Substitutions in an antibody Fv against a Mesorhizobium DUF982 protein

The starting design is an antibody Fv that sits across a loop and neighbouring helices of a DUF982 domain-containing protein from Mesorhizobium. All structures and binding outcomes here are computed predictions, and nothing has been measured experimentally.

Target: MVSLKTAKSGIAFPGDLALLKQVFDRVCVEEGIPVGSEQGERLSVIAMELFSDGEFDEAVLYERLRLYARLQESACPPTISKS

Starting design: VH: QVQLPESGPRLVKPSETLSLTCSVSGESISRAGQNWTWIRQHPGKGLEWIGNIFYRRPPSYSPSLKTRLTISIDTSKNQFYLRLNSATAADTAVYYCARMQMIVDSSGLFIMILDVWGQGTTVTVSS VL: DIVMTQSPLSLPVTPGEPASISCRSSQSLLYSDGNNYLDWYLQKPGQSPQLLIYLASNRASGVPDRFSGSGSGTYFTLKISRVEAEDVGVYYCMQSLQILYTFGQGTKVEIK

In silico complex, binder last:
Amino acid sequence: MVSLKTAKSGIAFPGDLALLKQVFDRVCVEEGIPVGSEQGERLSVIAMELFSDGEFDEAVLYERLRLYARLQESACPPTISKS
Amino acid sequence: QVQLPESGPRLVKPSETLSLTCSVSGESISRAGQNWTWIRQHPGKGLEWIGNIFYRRPPSYSPSLKTRLTISIDTSKNQFYLRLNSATAADTAVYYCARMQMIVDSSGLFIMILDVWGQGTTVTVSS
Amino acid sequence: DIVMTQSPLSLPVTPGEPASISCRSSQSLLYSDGNNYLDWYLQKPGQSPQLLIYLASNRASGVPDRFSGSGSGTYFTLKISRVEAEDVGVYYCMQSLQILYTFGQGTKVEIK
């Protein structure tokens, strides 16, 4: 089977988007981050950036996203610029 | 704001190469999360996706055009290109360049959308 | 290729009245994640296309609630509950299920 890494020739297939959502949802549940919250929104942007930069391996995506989620929890809740 | 002007010859003779340039202004073409896209519209018809290129990745092409089609990117000029060999009258169309962007909505759905388009340039293929 | 077929191709409307556009795909757009990969775009005269509806039924940010999308599988509908003069233009459905994203032929909505 073609892996997600080899399937990334310029367009995200629905399987890629679904994988990204599964990883994002899993991290949110595990870290207690509501999806619609400020932390959830920041995390979704990070997930999108990791994926767009070429990180498609599920385990690596999960690990990096979980790390970002925990870093957000340990810091004062910063306000991300909205402009 | 991001703008995508198209440029290139408006009249192409049959069997010659149709070549277009999309100049990206307002952001770097190498920015992550974006696919640079060519779409055309034949007279009296709808939109046809031609292909796209993601920075640092091979292009994706419409299967019906793949044997004649090259899409490329030049990050130093902040431009991407369409080259369609062996043009025929069937290639007469308005050609658009566009940005395909991944976004996420408030419910956590990830989608790809065509959010910025050029004004389009008409290319006529005739003898 | 997934063929997208819109109906009608031309839709004269009276402001204040409802309008409905249908889109049919040659194969199901329902993916195993439960989403239908069908989007609706509007190209107003002299403007770039804009996203109205994504994944069959989700209204894009800033899109008025008079626009709604519905359908599943191979048949989809865009409805405008009360047409306004600014709603004129060409409406396209587009499938994003697989490579070679494909559009419907477009539905030209015009006042009359």

H: and L: mark the heavy and light chains, each numbered sequentially rather than by an antibody scheme. Residues without a prefix belong to the target.

CDR-H3 covers the helices. H:F110 lies against L20, K21, F24, S44 and M48, H:M102 meets L20, M48 and F51, and the backbones of H:S107 and H:G108 hydrogen-bond to K21. The target's G10 to F13 loop rests between the chains, touching H:W49, H:N52, H:F54, H:M112, L:I99 and L:Y101. Just beyond it, L:Y31 and L:Y37 flank P14.

1. With H:F54R and L:Y101F, predicted affinity is essentially unchanged, so the starting design stays. In CDR-H2, arginine gives up the phenylalanine's contact with G10 but hydrogen-bonds to the S52 backbone. In CDR-L3, removing the hydroxyl costs a hydrogen bond to the A12 backbone while the ring stays on I11. The changes may offset each other, or each may matter little.

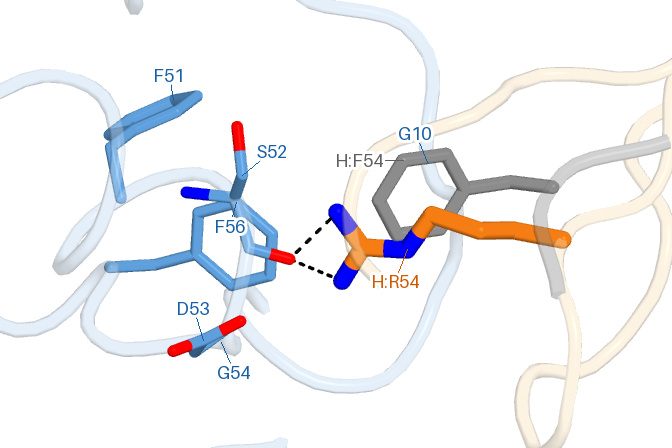
H:F54R near G10, S52 and D53, with the old side chain gray, the new one orange and target residues blue. The close-ups each come from a single predicted structure, whose polar contacts are dashed; the text follows the consensus of the predictions, so the two can differ.

2. H:S106A, H:G108R and H:F110N, all in CDR-H3, make predicted binding weaker. The pose shifts: H:A106 reaches F24, H:R108 loses the backbone bond to K21, and H:N110 touches only L17 and K21. A small amide is probably a poor replacement for a ring on this largely hydrophobic patch, though the other substitutions could contribute.

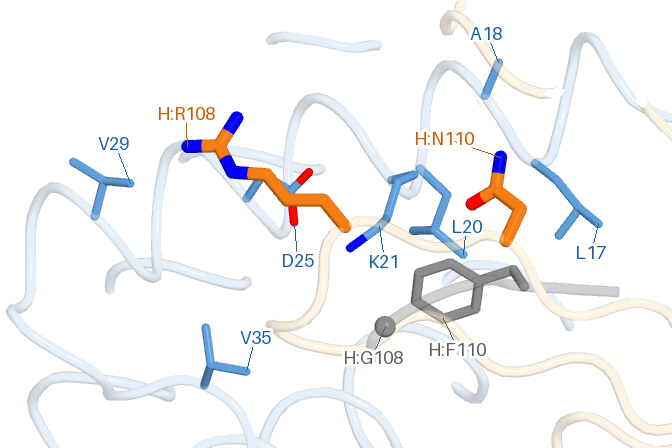
H:F110N and H:G108R near L17, L20 and K21.

3. The pair H:S60P and H:V104M is predicted to be harmless, but brings no gain and is not kept. Proline drops the serine's faint contact with S9 to I11, while the longer methionine keeps S44 and adds F24. Extra contact does not necessarily improve the prediction.

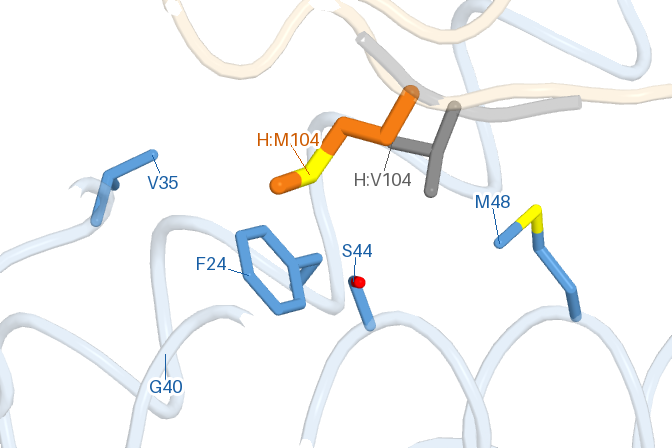
H:V104M near F24, S44 and M48.

4. Predicted affinity falls with H:I103Y, L:L97I and L:Y101F. H:Y103 only grazes M48, as isoleucine did, and L:I97 sits closer against P14. L:F101 loses the A12 hydrogen bond and moves from I11 to F13. Heavy-chain contacts with G10, I11 and A12 also disappear, suggesting a looser hold on the target loop.

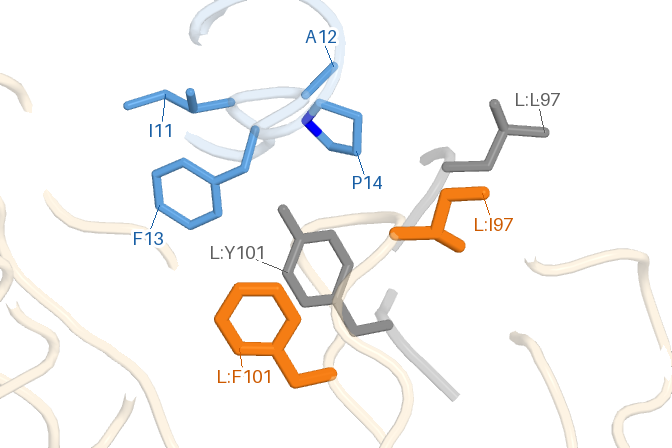
L:Y101F and L:L97I beside I11, A12, F13 and P14.

5. Combining H:N35Y, H:F54Q and H:G108I makes predicted binding much weaker. The mutant cannot be placed reliably, so only the old contacts offer clues. Tyrosine may crowd G10 and I11, which H:N35 skirted; glutamine removes a ring from G10 and S52; and branched isoleucine may distort the backbone that bonded to K21.

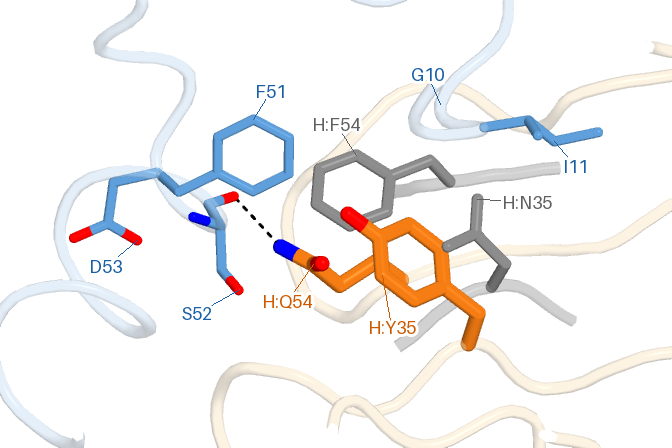
H:F54Q and H:N35Y near G10, I11 and S52.

6. H:R57K, H:G108L and H:L109E are predicted to be very harmful together, and the pose becomes uncertain. H:R57 had rested on F56, while the other two residues engaged K21. Glutamate near a lysine looks attractive, but any benefit could be outweighed by losing the neighbouring glycine, which permits backbone angles that leucine disfavors.

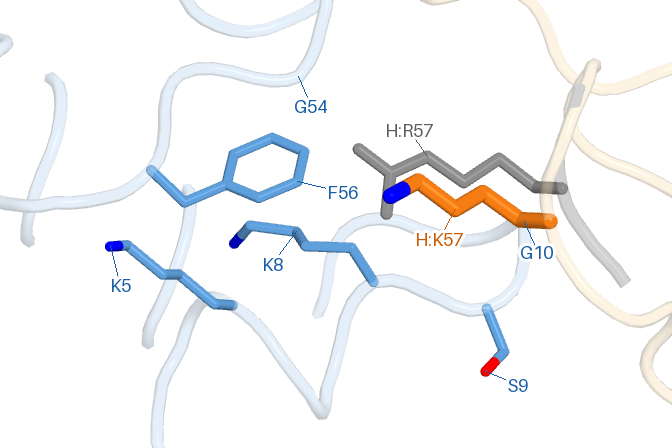
H:R57K near G54 and F56, with the mutant laid onto the earlier design's pose.

7. Predicted affinity falls sharply for H:L109F with L:Y37V, and no dependable pose emerges. A rigid ring replaces the leucine against K21, and the CDR-L1 tyrosine against P14 shrinks to valine. Aromatic rings stack well on proline, so that loss is a plausible cause.

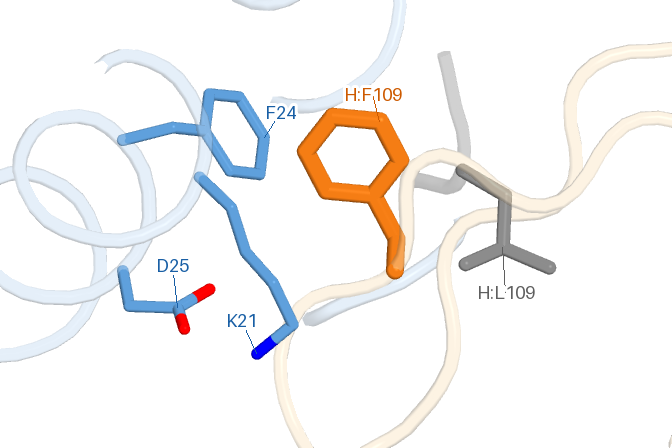
H:L109F near K21, F24 and D25.

8. H:M112I with L:Y37V also gives much weaker predicted binding and an unresolved pose. Flexible methionine had reached A12, which a shorter, branched isoleucine may not manage. The repeated decline with L:Y37V points toward the ring on P14, although neither mutant isolates it.

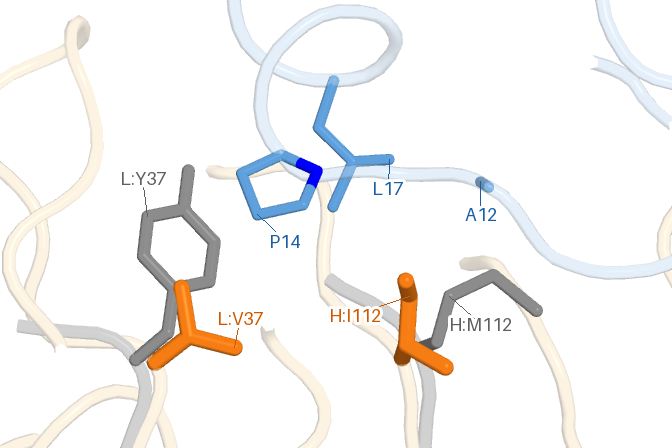
H:M112I and L:Y37V near A12, P14 and L17, with the mutant laid onto the earlier design's pose.

9. H:S60A plus H:G108D is predicted to be harmful, leaving the placement uncertain. H:S60 scarcely touched the target, and proline there was tolerated in mutant 3, so suspicion falls on H:G108D. The glycine bonded to K21 through its backbone, and a complementary charge apparently cannot make up for replacing it.

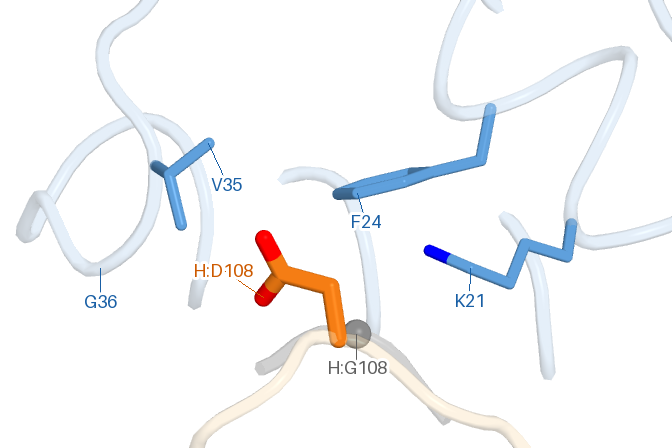
H:G108D near K21, F24 and V35.

10. Predicted binding is weaker with H:G108S, H:F110G and L:I99G, again without a trustworthy pose. The new glycines strip away the ring against L20, F24 and M48 and the isoleucine against I11 and F13. So much hydrophobic surface goes that the serine's effect cannot be judged.

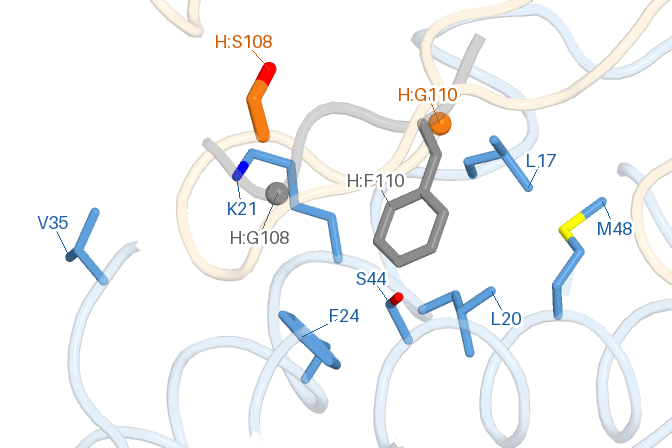
H:F110G and H:G108S near L20, K21, F24 and M48.

11. With H:R57Y and L:S96D, predicted affinity rises, making this the best design so far. Arginine had leaned on F56, whereas tyrosine lies against F51 and G54 and hydrogen-bonds to the F51 backbone. L:D96 only brushes P14, like the serine before it. The tyrosine, offering both a flat ring and a hydrogen-bond donor, is the likelier contributor, but both substitutions carry forward.

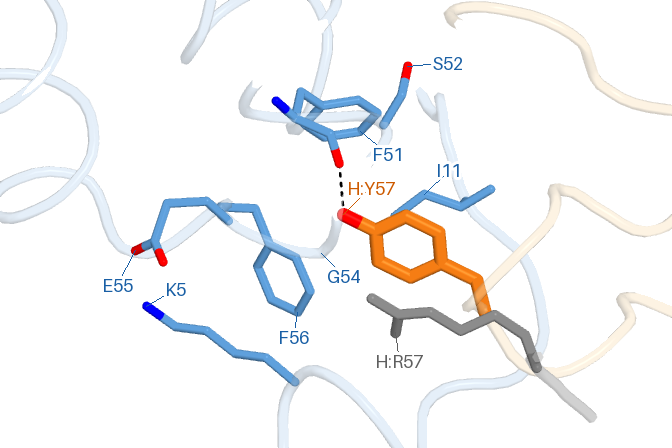
H:R57Y near F51, G54 and F56.

12. H:G33A and H:F110H make predicted binding much weaker than in mutant 11, and no reliable pose is found. In that design, the CDR-H1 glycine bonds to S52 through its backbone, where even a methyl group might interfere. Histidine keeps a ring at H:110, but a smaller, more polar one that probably suits L17, L20 and F24 less well.

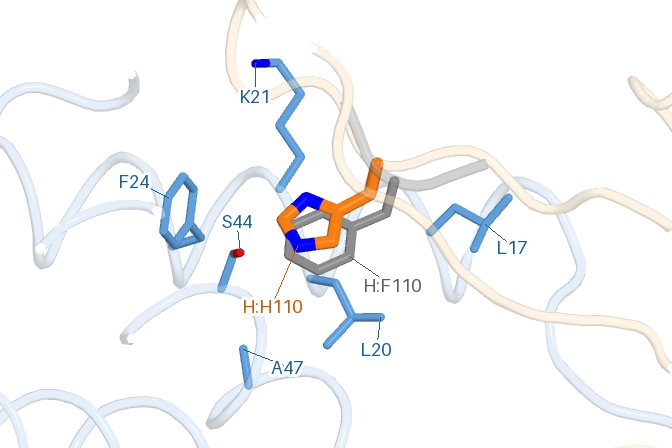
H:F110H near L17, L20 and F24, with the mutant laid onto the earlier design's pose.

13. The set H:G33A, L:Y31R and L:Y101F is predicted to be very harmful. With the placement in doubt, the cause is unclear. Arginine removes a ring from P14 and G15, and alanine again alters the glycine beside S52. L:Y101F, at the F13 contact, is less suspect given mutant 1.

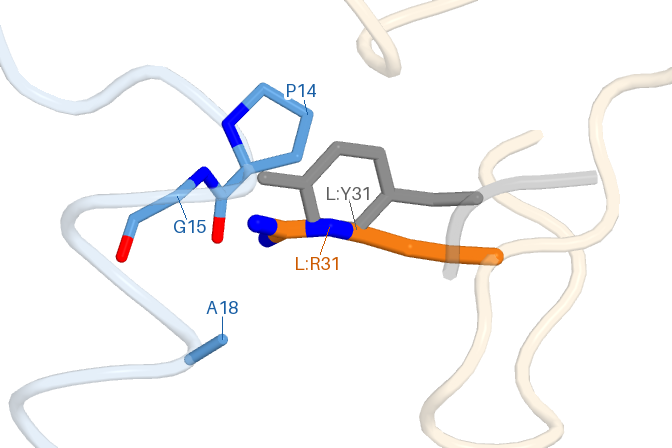
L:Y31R near P14, G15 and A18, with the mutant laid onto the earlier design's pose.

14. Predicted affinity falls steeply with H:Y57F and H:M102Y, and the pose is uncertain. Phenylalanine lacks the hydroxyl available to bond with the F51 backbone. At H:102, a rigid tyrosine may not fit where methionine bends among L20, M48 and F51. Either could account for the result.

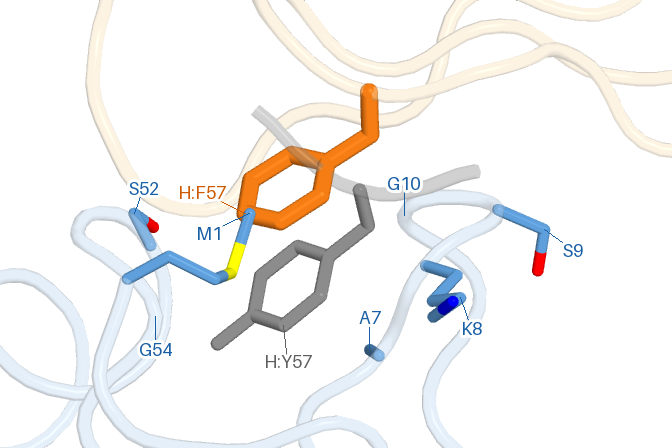
H:Y57F near S9, G10, S52 and G54.

15. H:P58E, L:L97F and L:Y101F give stronger predicted binding and join the best design so far. H:E58 lightly touches K8 and S9, where proline grazed K8. L:F97 brushes F13 as well as P14, and L:F101 adds I11 to the tyrosine's F13 contact. H:Y57 also gains S9, G10 and a hydrogen bond to the S52 backbone. Removing proline may let CDR-H2 settle closer, while the phenylalanines suit the hydrophobic loop.

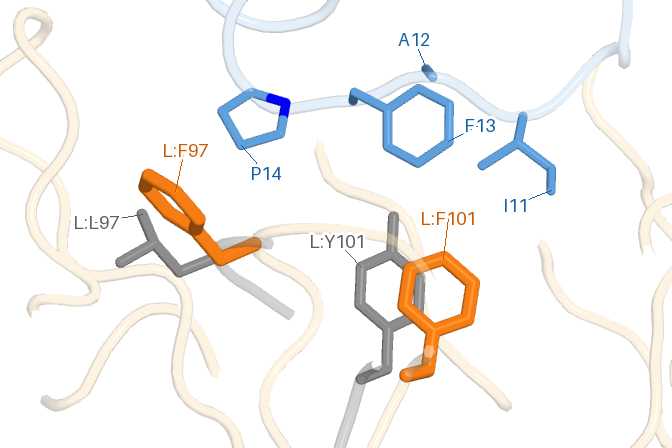
L:Y101F and L:L97F beside I11, F13 and P14.

16. H:F54Q with H:L109Q is predicted to be helpful, and both enter the best design so far. The local contacts do not explain it: the glutamines only skim where their predecessors packed, on G10 and S52 and on K21 respectively. Elsewhere, H:E58 settles against K8 with a backbone-to-backbone hydrogen bond and H:M102 reaches L17, while CDR-H1 loses contacts with G10, E49 and S52. That rearrangement may supply the gain. H:F54Q was also in mutant 5, so its partners or background probably mattered there.

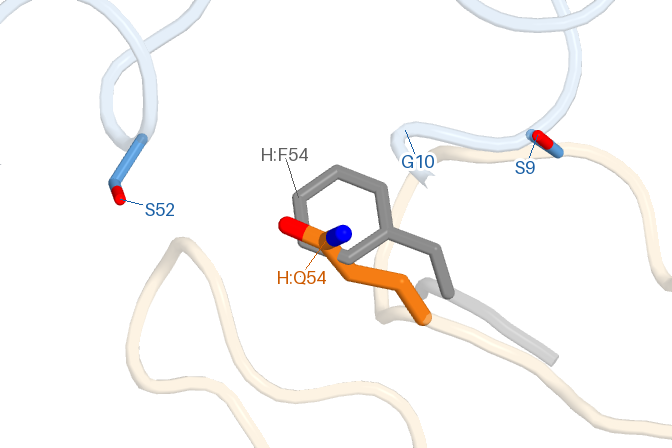
H:F54Q near S9, G10 and S52, with the old binder laid onto the new pose.

17. Predicted binding is weaker than in mutant 16 with H:N35L and the reversion L:F97L. H:L35 contacts F13 where asparagine skirted S9 to I11, and L:L97 sits closer on P14. Backbone bonds to S52 and K21 return, but H:V104 leaves V45 and H:M112 leaves A12. Those losses may outweigh the gains, though the contacts give no clear answer.

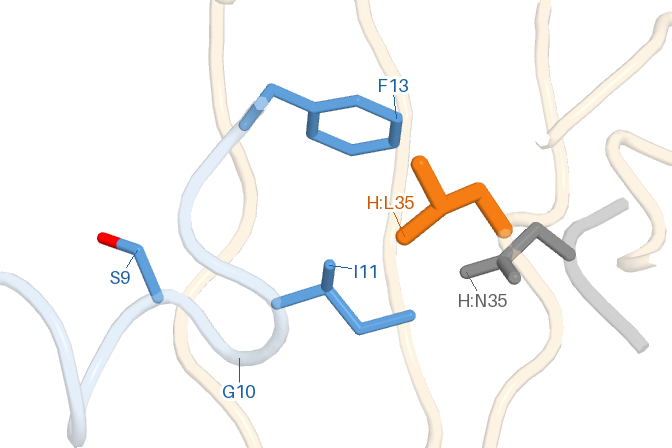
H:N35L near S9, G10, I11 and F13.

18. With H:E58N, H:F110M and L:F97V, predicted affinity falls a long way. H:N58 keeps the backbone bond to K8 but no longer packs against it, and H:Y57 loses A7. L:V97 stays at the fringe of F13 and P14. H:M110 retains L20 and S44 but loses K21, F24, A47 and M48, suggesting that a flexible hydrophobic chain cannot cover this patch as the ring does.

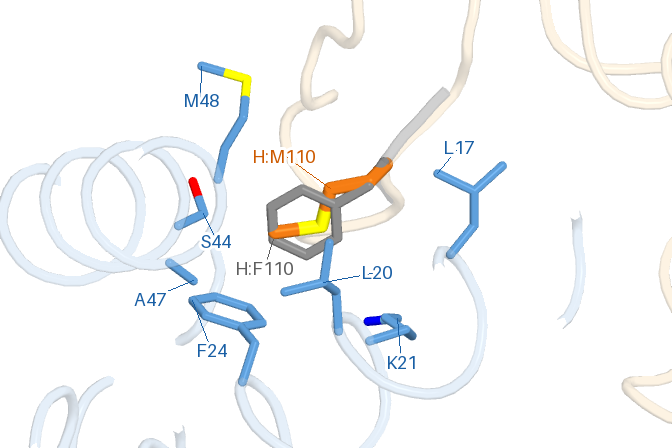
H:F110M near L20, K21, F24, A47 and M48.

The best design overall is mutant 16, carrying H:F54Q, H:R57Y, H:P58E, H:L109Q, L:S96D, L:L97F and L:Y101F. Its predicted binding is much stronger than the starting design's, and its interface is modelled with confidence.

Final design: VH: QVQLPESGPRLVKPSETLSLTCSVSGESISRAGQNWTWIRQHPGKGLEWIGNIQYRYEPSYSPSLKTRLTISIDTSKNQFYLRLNSATAADTAVYYCARMQMIVDSSGQFIMILDVWGQGTTVTVSS VL: DIVMTQSPLSLPVTPGEPASISCRSSQSLLYSDGNNYLDWYLQKPGQSPQLLIYLASNRASGVPDRFSGSGSGTYFTLKISRVEAEDVGVYYCMQDFQILFTFGQGTKVEIK

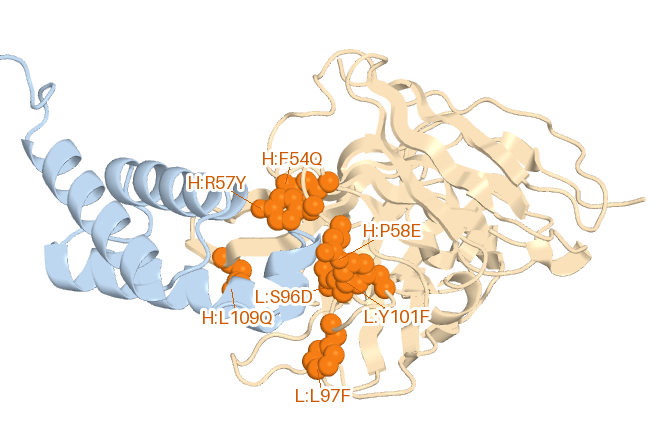
The whole final complex, with the target pale blue, the binder pale orange and side chains that differ from the start as orange spheres.

On the target's helices, the predictions favor a large hydrophobic ring at H:110, spanning L20, K21, F24, S44, A47 and M48. Flexible H:M102 supports it against L17, L20, M48 and F51, as does H:V104 against S44, V45 and M48. K21 takes a backbone hydrogen bond from H:S107.

Along A7 to G10, the predictions favor tyrosine at H:57, with H:E58 pairing its backbone to K8. From I11 to G15 they favor hydrophobic and aromatic side chains: L:I99 and L:F101 on F13, the latter also on I11, H:M112 on A12, and L:Y31 and L:Y37 on P14. Glutamine is accommodated at the lightly touching positions H:54 and H:109.

The predictions argue against replacing H:F110, removing the rings beside P14, enlarging H:G33 or H:G108, or putting bulky hydrophobic residues at H:35. Every substitution was tested in combination, so these preferences are inferences, best supported at H:110 and H:108, where several different replacements all accompanied weaker predicted binding.